The target was prefoldin subunit beta from an archaeon, or possibly one domain of it. Prefoldin is a chaperone that holds unfolded proteins and passes them on for folding. The binder was a miniprotein of 63 residues.

Target sequence: MDNIPPKVQNQIAQFQQLTQQIQMVTTQKIQLEAQGKELDRTVQELEKAPEDSAVFKNVGTLLVQVKDRQSLVTELKEQKETVEVRVKTLERQDKHLRERHQTLQSQITQALQGGSAKASDEDSN

Starting binder sequence: MPDEVGNPVVKADSSDAEAALRRIARLLRQGVTFFIIIIPSDDDDDRRRFIRRVLRLMRRAAQ

Co-folded model of the target and the binder:
């Protein structure tokens, strides 16, 4: 354990950091995807609601009647577009983090195996 | 305040007003801070009574 070269110890620390970053990005993505599904459901319910329905939204501790439903639907669709952009950004981050994570895993494996093989090769030489 | 994206919708009609209130109470206990209420009934007195009850629930949750 204490015989791991400092360079490899640093690579292991970076690998652990990447693992934590992937977990954070995955959690954020799942949360945003759930939010997007709720926005879709809300828009569908607003579009299906009879024209004579009363619609309210909360503002802090107040309920405010929505007189222009189409403005609310437009606002919710814009929020959904924002969520979609953020999900795509997290997907790109996830892909990059996982690629770096896999590369670093291979480098650590090779360094630990190569260290043993290098020591064996030096003895053979 | 940051708005939560993905706002739950509660539909309240006269036959289901108590169920709608129970759902709103549940959402407030779960920490949901933004929701939209659709009231299909046009009876003004029933609508006003329902909204007063929702406001009481929201005030209790904020305390």
């Amino acid at each position: 354990m204490d015989n791991i070269p400092p360079k490899v110890q640093n690579q292991i620390a970076q690998f652990q950091q990447l693992t934590q970053q992937i977990q954070m990005v995955t959690t954020q993505k799942i949360q945003l995807e759930a939010q997007g599904k709720e926005l879709d459901r809300t828009v569908q319910e607003l579009e299906k609601a009879p024209e004579d329905s009363a619609v309210f939204k909360n503002v802090g501790t107040l309920l405010v009647q929505v007189k222009d439903r189409q403005s609310l639907v437009t606002e919710l669709k814009e929020q959904k577009e924002t969520v979609e952009v953020r999900v795509k950004t997290l997907e790109r981050q996830d892909k990059h983090l996982r690629e770096r994570h896999q590369t670093l895993q291979s480098q650590i494996t090779q360094a630990l195996q190569g260290g043993s093989a290098k020591a064996s090769d030096e003895d053979s030489n | 305040m940051p708005d939560e994206v993905g706002n739950p919708v509660v539909k309240a009609d006269s036959s289901d007003a108590e169920a709608a209130l129970r759902r709103i109470a549940r959402l407030l206990r779960q920490g949901v801070t933004f929701f939209i209420i659709i009231i299909p009934s046009d009876d003004d007195d029933d609508r006003r009574r329902f909204i007063r009850r929702v406001l009481r629930l929201m005030r209790r949750a904020a305390q």

The site combined two kinds of surface. Two target helices offered a mixed face, with Leu46 and Leu72 among polar and charged residues such as Gln35, Thr42 and Glu45. Beside them lay strands running from Ala54 to Asn58 and on through Leu62 and Leu63. The binder's second strand, residues 34 to 39, ran along the target's strand, with backbone hydrogen bonds from Ile37 to the target's Phe56 and from Ile39 to its Ala54. The binder's second helix covered Phe56 and Leu63, while its N-terminal loop and first strand reached the target's helices.

All of this was computed: the structures were predicted, and each verdict came from a model's assessment of the interface, not from a laboratory test. Each design was compared with the baseline, the best version so far.

## Design 1: position 37

The first replacement was leucine in place of Ile37, in the middle of the binder's second strand. Ile37 shared backbone hydrogen bonding with the target's Phe56 and rested its side chain on Leu63.

The modelled interface was essentially unchanged, so the baseline kept Ile37. Leu37 held the backbone pairing but lost the Leu63 contact. The two side chains are equally greasy and similar in size, which probably explains the small effect.

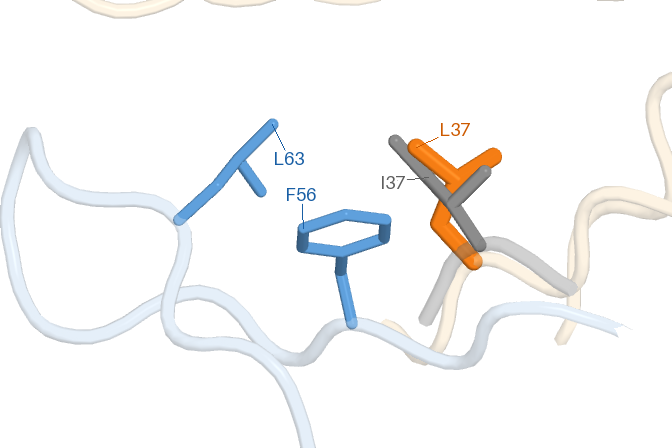
Leucine in place of Ile37, near the target's Phe56 and Leu63, with the old side chain in gray, the new one in orange and the target's residues in blue. Dashes in these pictures mark polar contacts in a single prediction; the text counts only contacts that most of the models share.

## Design 2: position 55

Next came lysine in place of Leu55, on the binder's second helix. Leu55 had packed against the target's Leu62 and Leu63.

Again there was no clear predicted change, and Leu55 stayed. Lys55 made only slight contact with Leu63, while the binder's Met58 picked up Leu62. Losing a greasy contact cost little here, which suggests that this position did not depend on one.

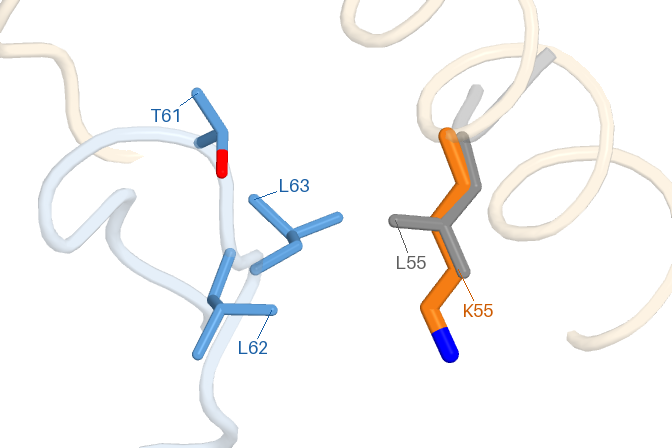
Lysine in place of Leu55, near the target's Thr61, Leu62 and Leu63.

## Design 3: position 55 again

The same leucine was then exchanged for arginine, also positively charged but with a larger head group.

This time the modelled interface improved, and Arg55 joined the baseline. Its side chain hydrogen-bonded to the backbone of the target's Leu63 and also packed on that residue. The likely reason is that arginine offered polar bonding and contact together, whereas Lys55 had shown no such bond.

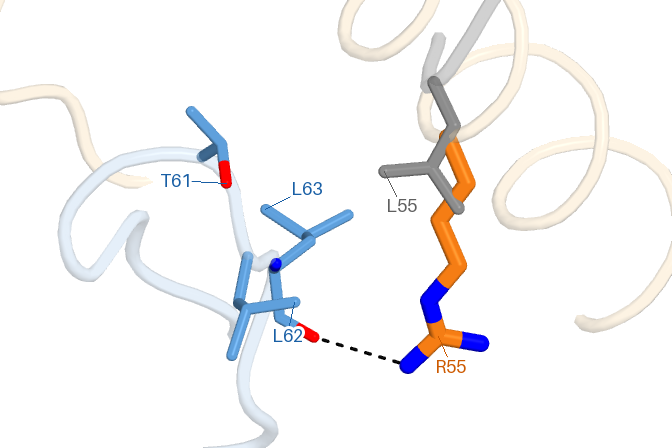
Arginine in place of Leu55, near the target's Thr61, Leu62 and Leu63.

## Design 4: an aromatic at 55

Tryptophan in place of Arg55 put a large aromatic ring where the hydrogen bond to the target's Leu63 had been.

The result was a predicted loss, and Arg55 was retained. Trp55 only grazed Thr61, and both the hydrogen bond and the packing on Leu63 were gone. Size and aromaticity apparently did not make up for the missing polar contact.

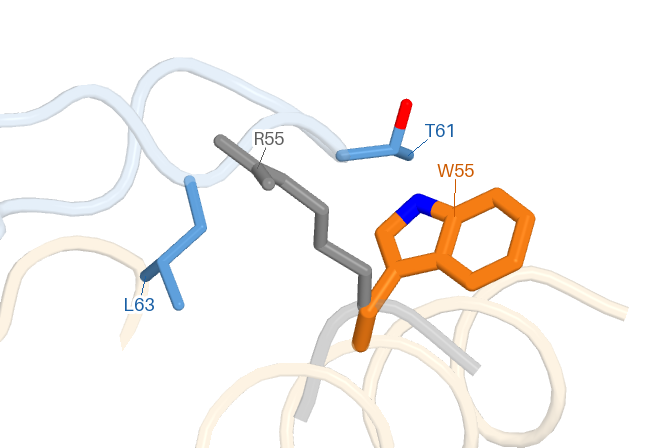
Tryptophan in place of Arg55, near the target's Thr61 and Leu63.

## Design 5: a charge at 37

Attention returned to the central strand, with aspartate in place of Ile37. The isoleucine still paired with the backbone of the target's Phe56 and packed on Leu63.

The modelled interface deteriorated severely, and the baseline kept Ile37. The model no longer placed this residue reliably, so no new contacts can be described. A negative charge beside the greasy Phe56 and Leu63 is the probable cause.

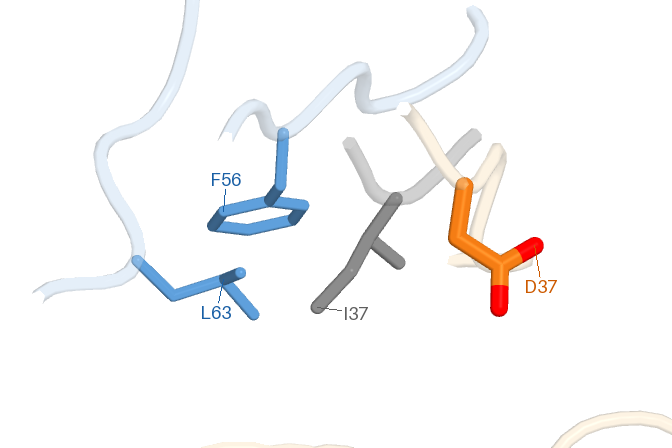
Aspartate in place of Ile37, near the target's Phe56 and Leu63.

## Design 6: position 3

Alanine in place of Asp3 changed the binder's N-terminal loop, at a residue with no steady contact to the target.

The prediction hardly moved, and Asp3 remained. Ala3 had no steady contact either. A residue this detached from the target would be expected to matter little.

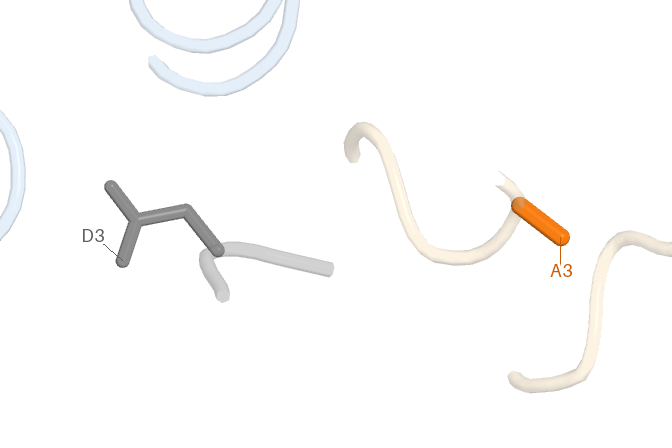
Alanine in place of Asp3, with no target residue close enough to be drawn.

## Design 7: position 51

Leucine in place of Ile51 fell on the second helix, where the isoleucine packed against the target's Phe56 and Leu63.

The two versions came out level, and Ile51 stayed. Leu51 kept Phe56 but lost Leu63, and the neighboring Arg55 lost its hydrogen bond to the Leu63 backbone. The contacts alone would have suggested some cost, and they do not explain why none appeared.

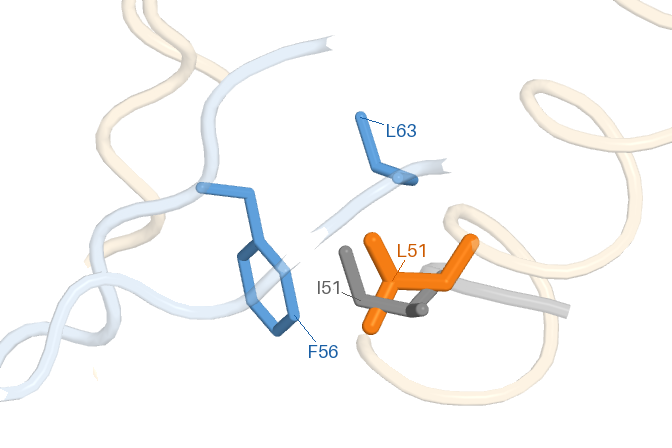
Leucine in place of Ile51, near the target's Phe56 and Leu63.

## Design 8: position 34

Glutamine in place of Phe34 came at the start of the second strand. The phenylalanine had lain against the target's Lys57.

Here there was a predicted gain, and Gln34 entered the baseline. Gln34 itself touched Asn58 only lightly, but the binder's Asn7 now packed on the target's Leu76 and Pro8 on Glu38. A polar side chain probably suited the surroundings of Lys57 and Asn58 better than an exposed aromatic ring.

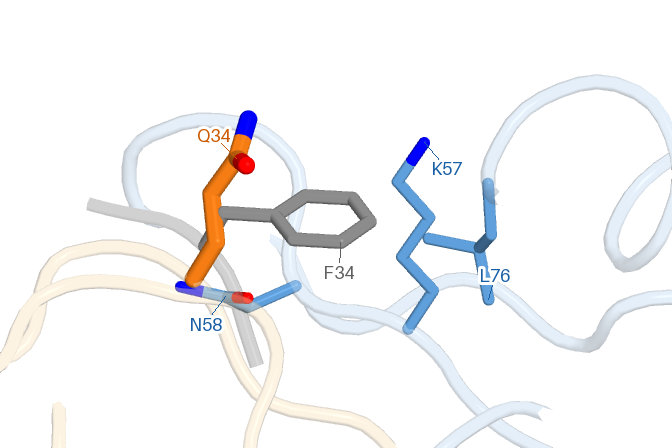
Glutamine in place of Phe34, near the target's Lys57, Asn58 and Leu76.

## Design 9: position 58

Lysine in place of Met58 sat near the end of the second helix. The methionine packed on the target's Thr61, Leu62 and Leu63.

The modelled interface improved once more, and Lys58 was kept. Its side chain hydrogen-bonded to Asn58 and to the backbone of Gly60 in the target. There were costs: Arg55 lost its bond to the Leu63 backbone, and Ile37 its packing on Leu63. The likely advantage was that lysine could bond to this polar turn, which methionine could not.

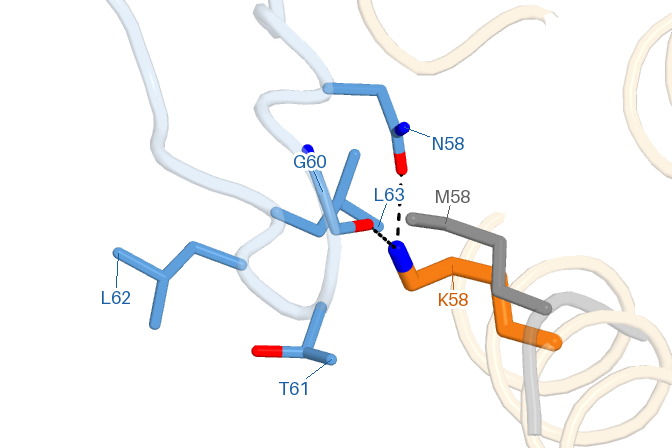
Lysine in place of Met58, near the target's Asn58, Gly60, Thr61, Leu62 and Leu63.

## Design 10: positions 3, 38 and 54

Three replacements arrived together: glutamate for Asp3, threonine for Ile38 and methionine for Val54. Asp3 touched nothing steadily, Ile38 packed on the target's Glu45, Leu46 and Ala49, and Val54 packed on Leu63.

The predicted loss was large, and none of the three was adopted. Met54 still packed on Leu63 and Glu3 remained free, but Thr38 made only faint contacts. The binder's Lys11 also lost its salt bridge with the target's Glu45. The smaller, more polar threonine is a plausible culprit, though the three were never separated.

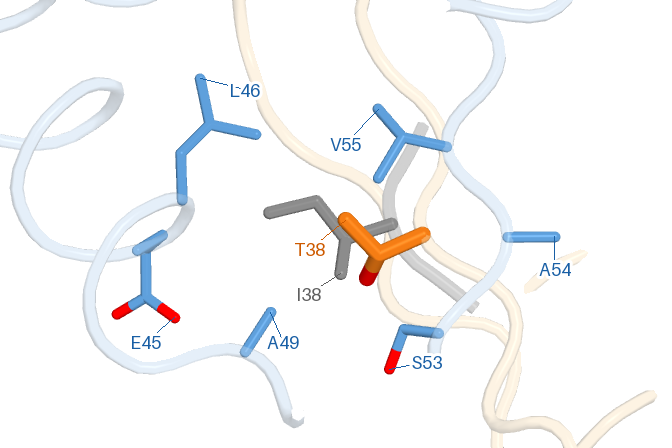
Threonine in place of Ile38, near the target's Glu45, Leu46, Ala49, Ser53, Ala54 and Val55.

## Design 11: position 40

Threonine in place of Pro40 changed the loop after the second strand, where the proline lightly touched the target's Pro50 and Ser53.

Nothing of note happened to the prediction, and Pro40 stayed. Thr40 made the same light contacts, which fits a position at the margin of the interface.

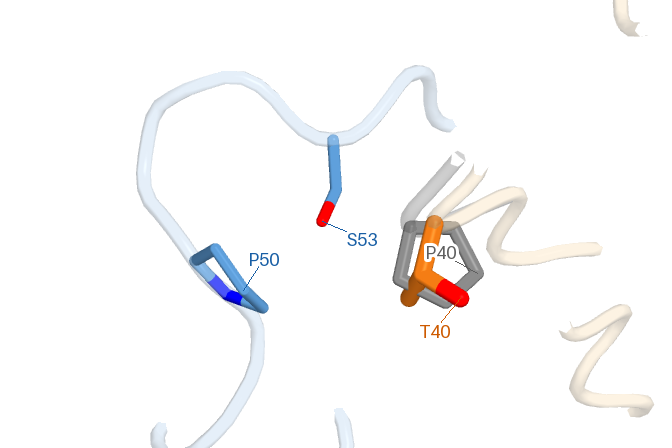
Threonine in place of Pro40, near the target's Pro50 and Ser53.

## Design 12: positions 16, 36 and 41

Another set of three followed: asparagine for Asp16, valine for Ile36 and glycine for Ser41. Only Ile36 had steady contacts, with the target's Thr42, Lys57 and Leu72.

The result was a predicted gain, and all three entered the baseline. Val36 kept Thr42 and Leu72 but released Lys57, Gly41 brushed Asp52 and Ser53, and Asn16 touched nothing. Arg55 regained its hydrogen bond to the Leu63 backbone. The contacts do not show which replacement helped.

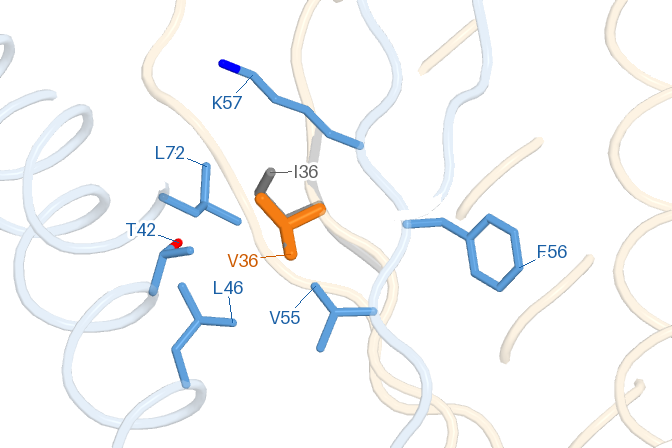
Valine in place of Ile36, near the target's Thr42, Leu46, Val55, Phe56, Lys57 and Leu72.

## Design 13: positions 5, 37 and 39

Proline replaced Val5, methionine replaced Ile37 and valine replaced Ile39. Val5 had lightly touched the target's Gln35 and Glu38. Ile37 and Ile39 shared backbone hydrogen bonds with Phe56 and Ala54, and Ile39 also packed on Phe56.

The modelled interface held steady, and the baseline was left alone. Both strand pairings survived, and Met37 packed on Phe56 and Leu63. Meanwhile Ile51, Val54 and Lys58 let go of Leu63. These exchanges may have offset one another, as the strand side chains all stayed greasy.

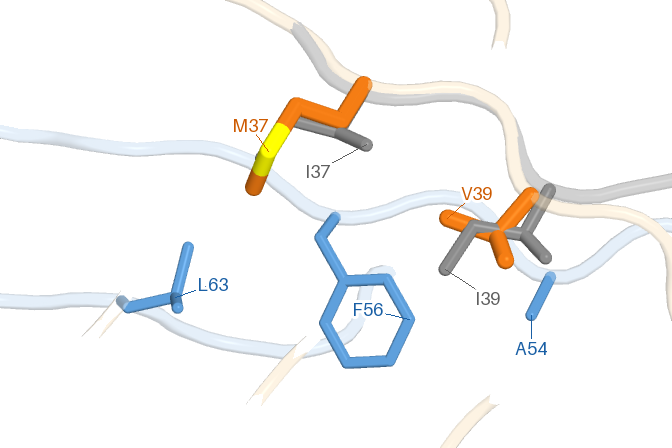
Methionine in place of Ile37 and valine in place of Ile39, near the target's Ala54, Phe56 and Leu63.

## Design 14: position 34 reversed

Phenylalanine in place of Gln34 restored the original residue in the newer background. Gln34 was by then packed on the target's Val59.

It brought a predicted loss, and Gln34 stayed. Phe34 actually touched more, reaching Lys57, Val59 and Leu76, but the binder's Glu4 lost a backbone hydrogen bond to Gln35, and Pro8 lost Glu38. This agreed with the earlier result: a polar side chain seemed to suit this place better, even with fewer contacts.

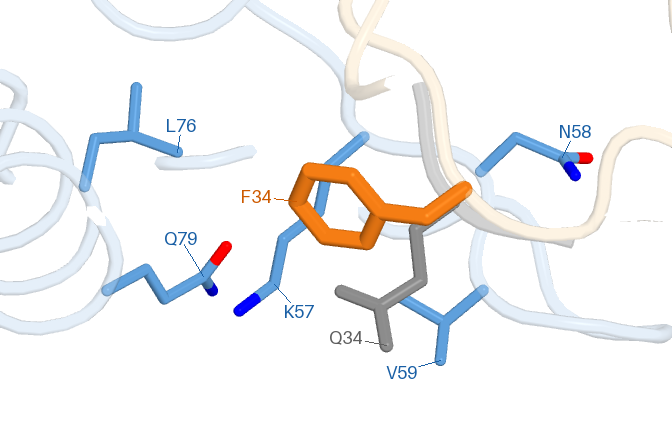
Phenylalanine in place of Gln34, near the target's Lys57, Asn58, Val59, Leu76 and Gln79.

## Design 15: positions 5, 35 and 36

Isoleucine replaced Val5, histidine replaced Phe35 and proline replaced Val36. Val5 had only light contacts, Phe35 paired with the backbone of the target's Asn58 and packed on it, and Val36 packed on Thr42 and Leu72.

The modelled interface deteriorated drastically, and all three were dropped. None of the new residues could be placed with confidence. Proline lacks the backbone hydrogen that strands use for pairing, so it is a reasonable suspect, but the set was not taken apart.

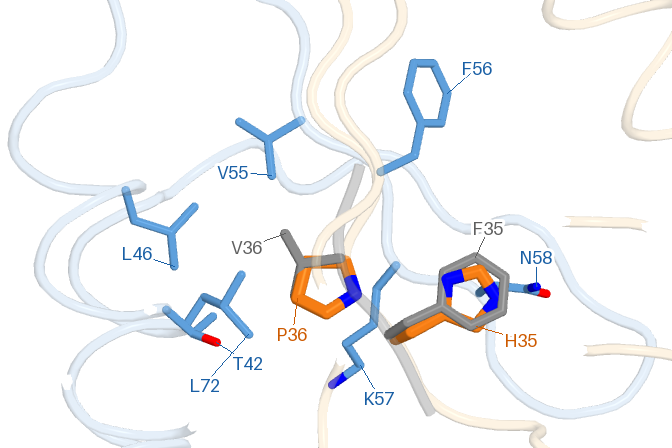
Proline in place of Val36 and histidine in place of Phe35, near the target's Thr42, Leu46, Val55, Phe56, Lys57, Asn58 and Leu72.

## Design 16: positions 1, 6 and 40

Serine replaced Met1, valine replaced Gly6 and threonine again replaced Pro40. Met1 had packed on the target's Leu32, while Gly6 and Pro40 made only light contacts.

No real difference was predicted, and the baseline stood. Ser1 lost Leu32, Val6 packed on Gln35, and Thr40 still only grazed the target. Val9 gained contacts with Arg41 and Thr42, while Glu4 and Pro8 lost theirs with Gln35 and Glu38. Gains and losses may simply have balanced.

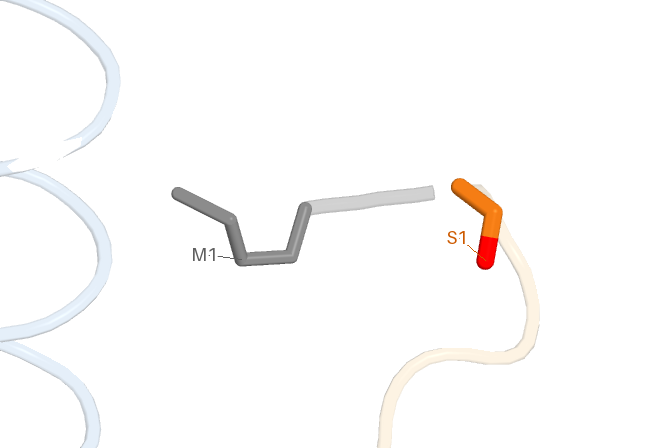
Serine in place of Met1, with no target residue close enough to be drawn.

## Design 17: positions 23, 37 and 42

Lysine replaced Arg23, phenylalanine replaced Ile37 and glycine replaced Asp42. Arg23 had no steady contact, Ile37 paired with the target's Phe56, and Asp42 lay near Asp52, a like charge.

The outcome was a predicted loss, and the baseline was unchanged. Phe37 kept the pairing and packed on Phe56 and Leu63, but Val54, Arg55 and Lys58 lost contacts with Leu63. Gly42 removed one like-charge pair, while Lys23 now sat near the target's Arg41. The bulk of Phe37 may have displaced its neighbors, though the blame cannot be assigned.

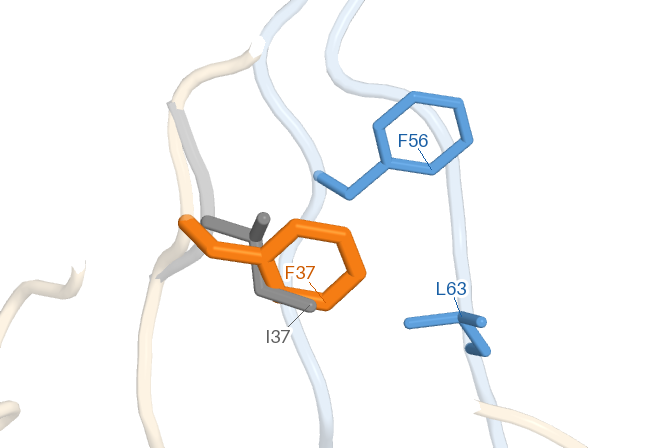
Phenylalanine in place of Ile37, near the target's Phe56 and Leu63.

## Design 18: position 47

Glutamine in place of Arg47 lay on the second helix, where the arginine packed on the target's Ala54 and Phe56.

The prediction stayed about where it was, and Arg47 was kept. Gln47 touched Ala54 only lightly, and Lys11 lost its packing on Glu45. This arginine's contacts evidently counted for little in the prediction.

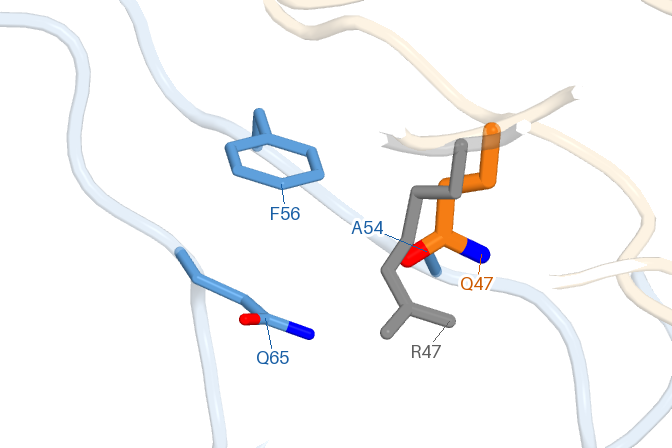
Glutamine in place of Arg47, near the target's Ala54, Phe56 and Gln65.

## The best design

The best design was therefore the baseline from Design 12. It carried Arg55, Gln34, Lys58, Asn16, Val36 and Gly41, and its modelled interface was far better than that of the starting binder.

Final binder sequence: MPDEVGNPVVKADSSNAEAALRRIARLLRQGVTQFVIIIPGDDDDDRRRFIRRVRRLKRRAAQ

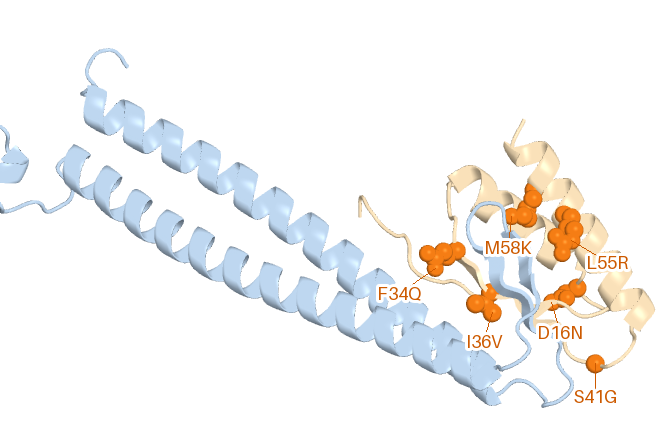
The whole final complex, with the target in pale blue, the binder in pale orange and the side chains that differ from the start as orange spheres.

## What this target wants from a binder

The predictions favored a strand laid along the target's Ala54 to Asn58, with uncharged, greasy side chains on it. At position 37, leucine matched isoleucine and aspartate was ruinous. Methionine was tolerated within a set, and phenylalanine appeared only in a set that lost. Ile38, over Glu45, Leu46 and Ala49, looked worth keeping, and so did Phe35 and Val36, but the evidence for all three came from combined replacements.

Around that strand, the predictions favored polar side chains at particular points. Position 34 did better with glutamine than phenylalanine in both directions. Position 55 wanted arginine, which could bond to the backbone of the target's Leu63; leucine and tryptophan both ranked below it, and lysine did no better than leucine. Position 58 favored lysine over methionine, near the target's Asn58 and Gly60.

Positions 3 and 40 were forgiving, and so were the single changes tried at 51 and 47. The predictions advised against a negative charge in the middle of the strand, an aromatic at 34 or tryptophan at 55, and they gave reason for caution about proline within the strand. They also warned against counting contacts alone: Phe34 touched more of the target than Gln34 and still fared worse. Whether any of these designs binds remains unknown.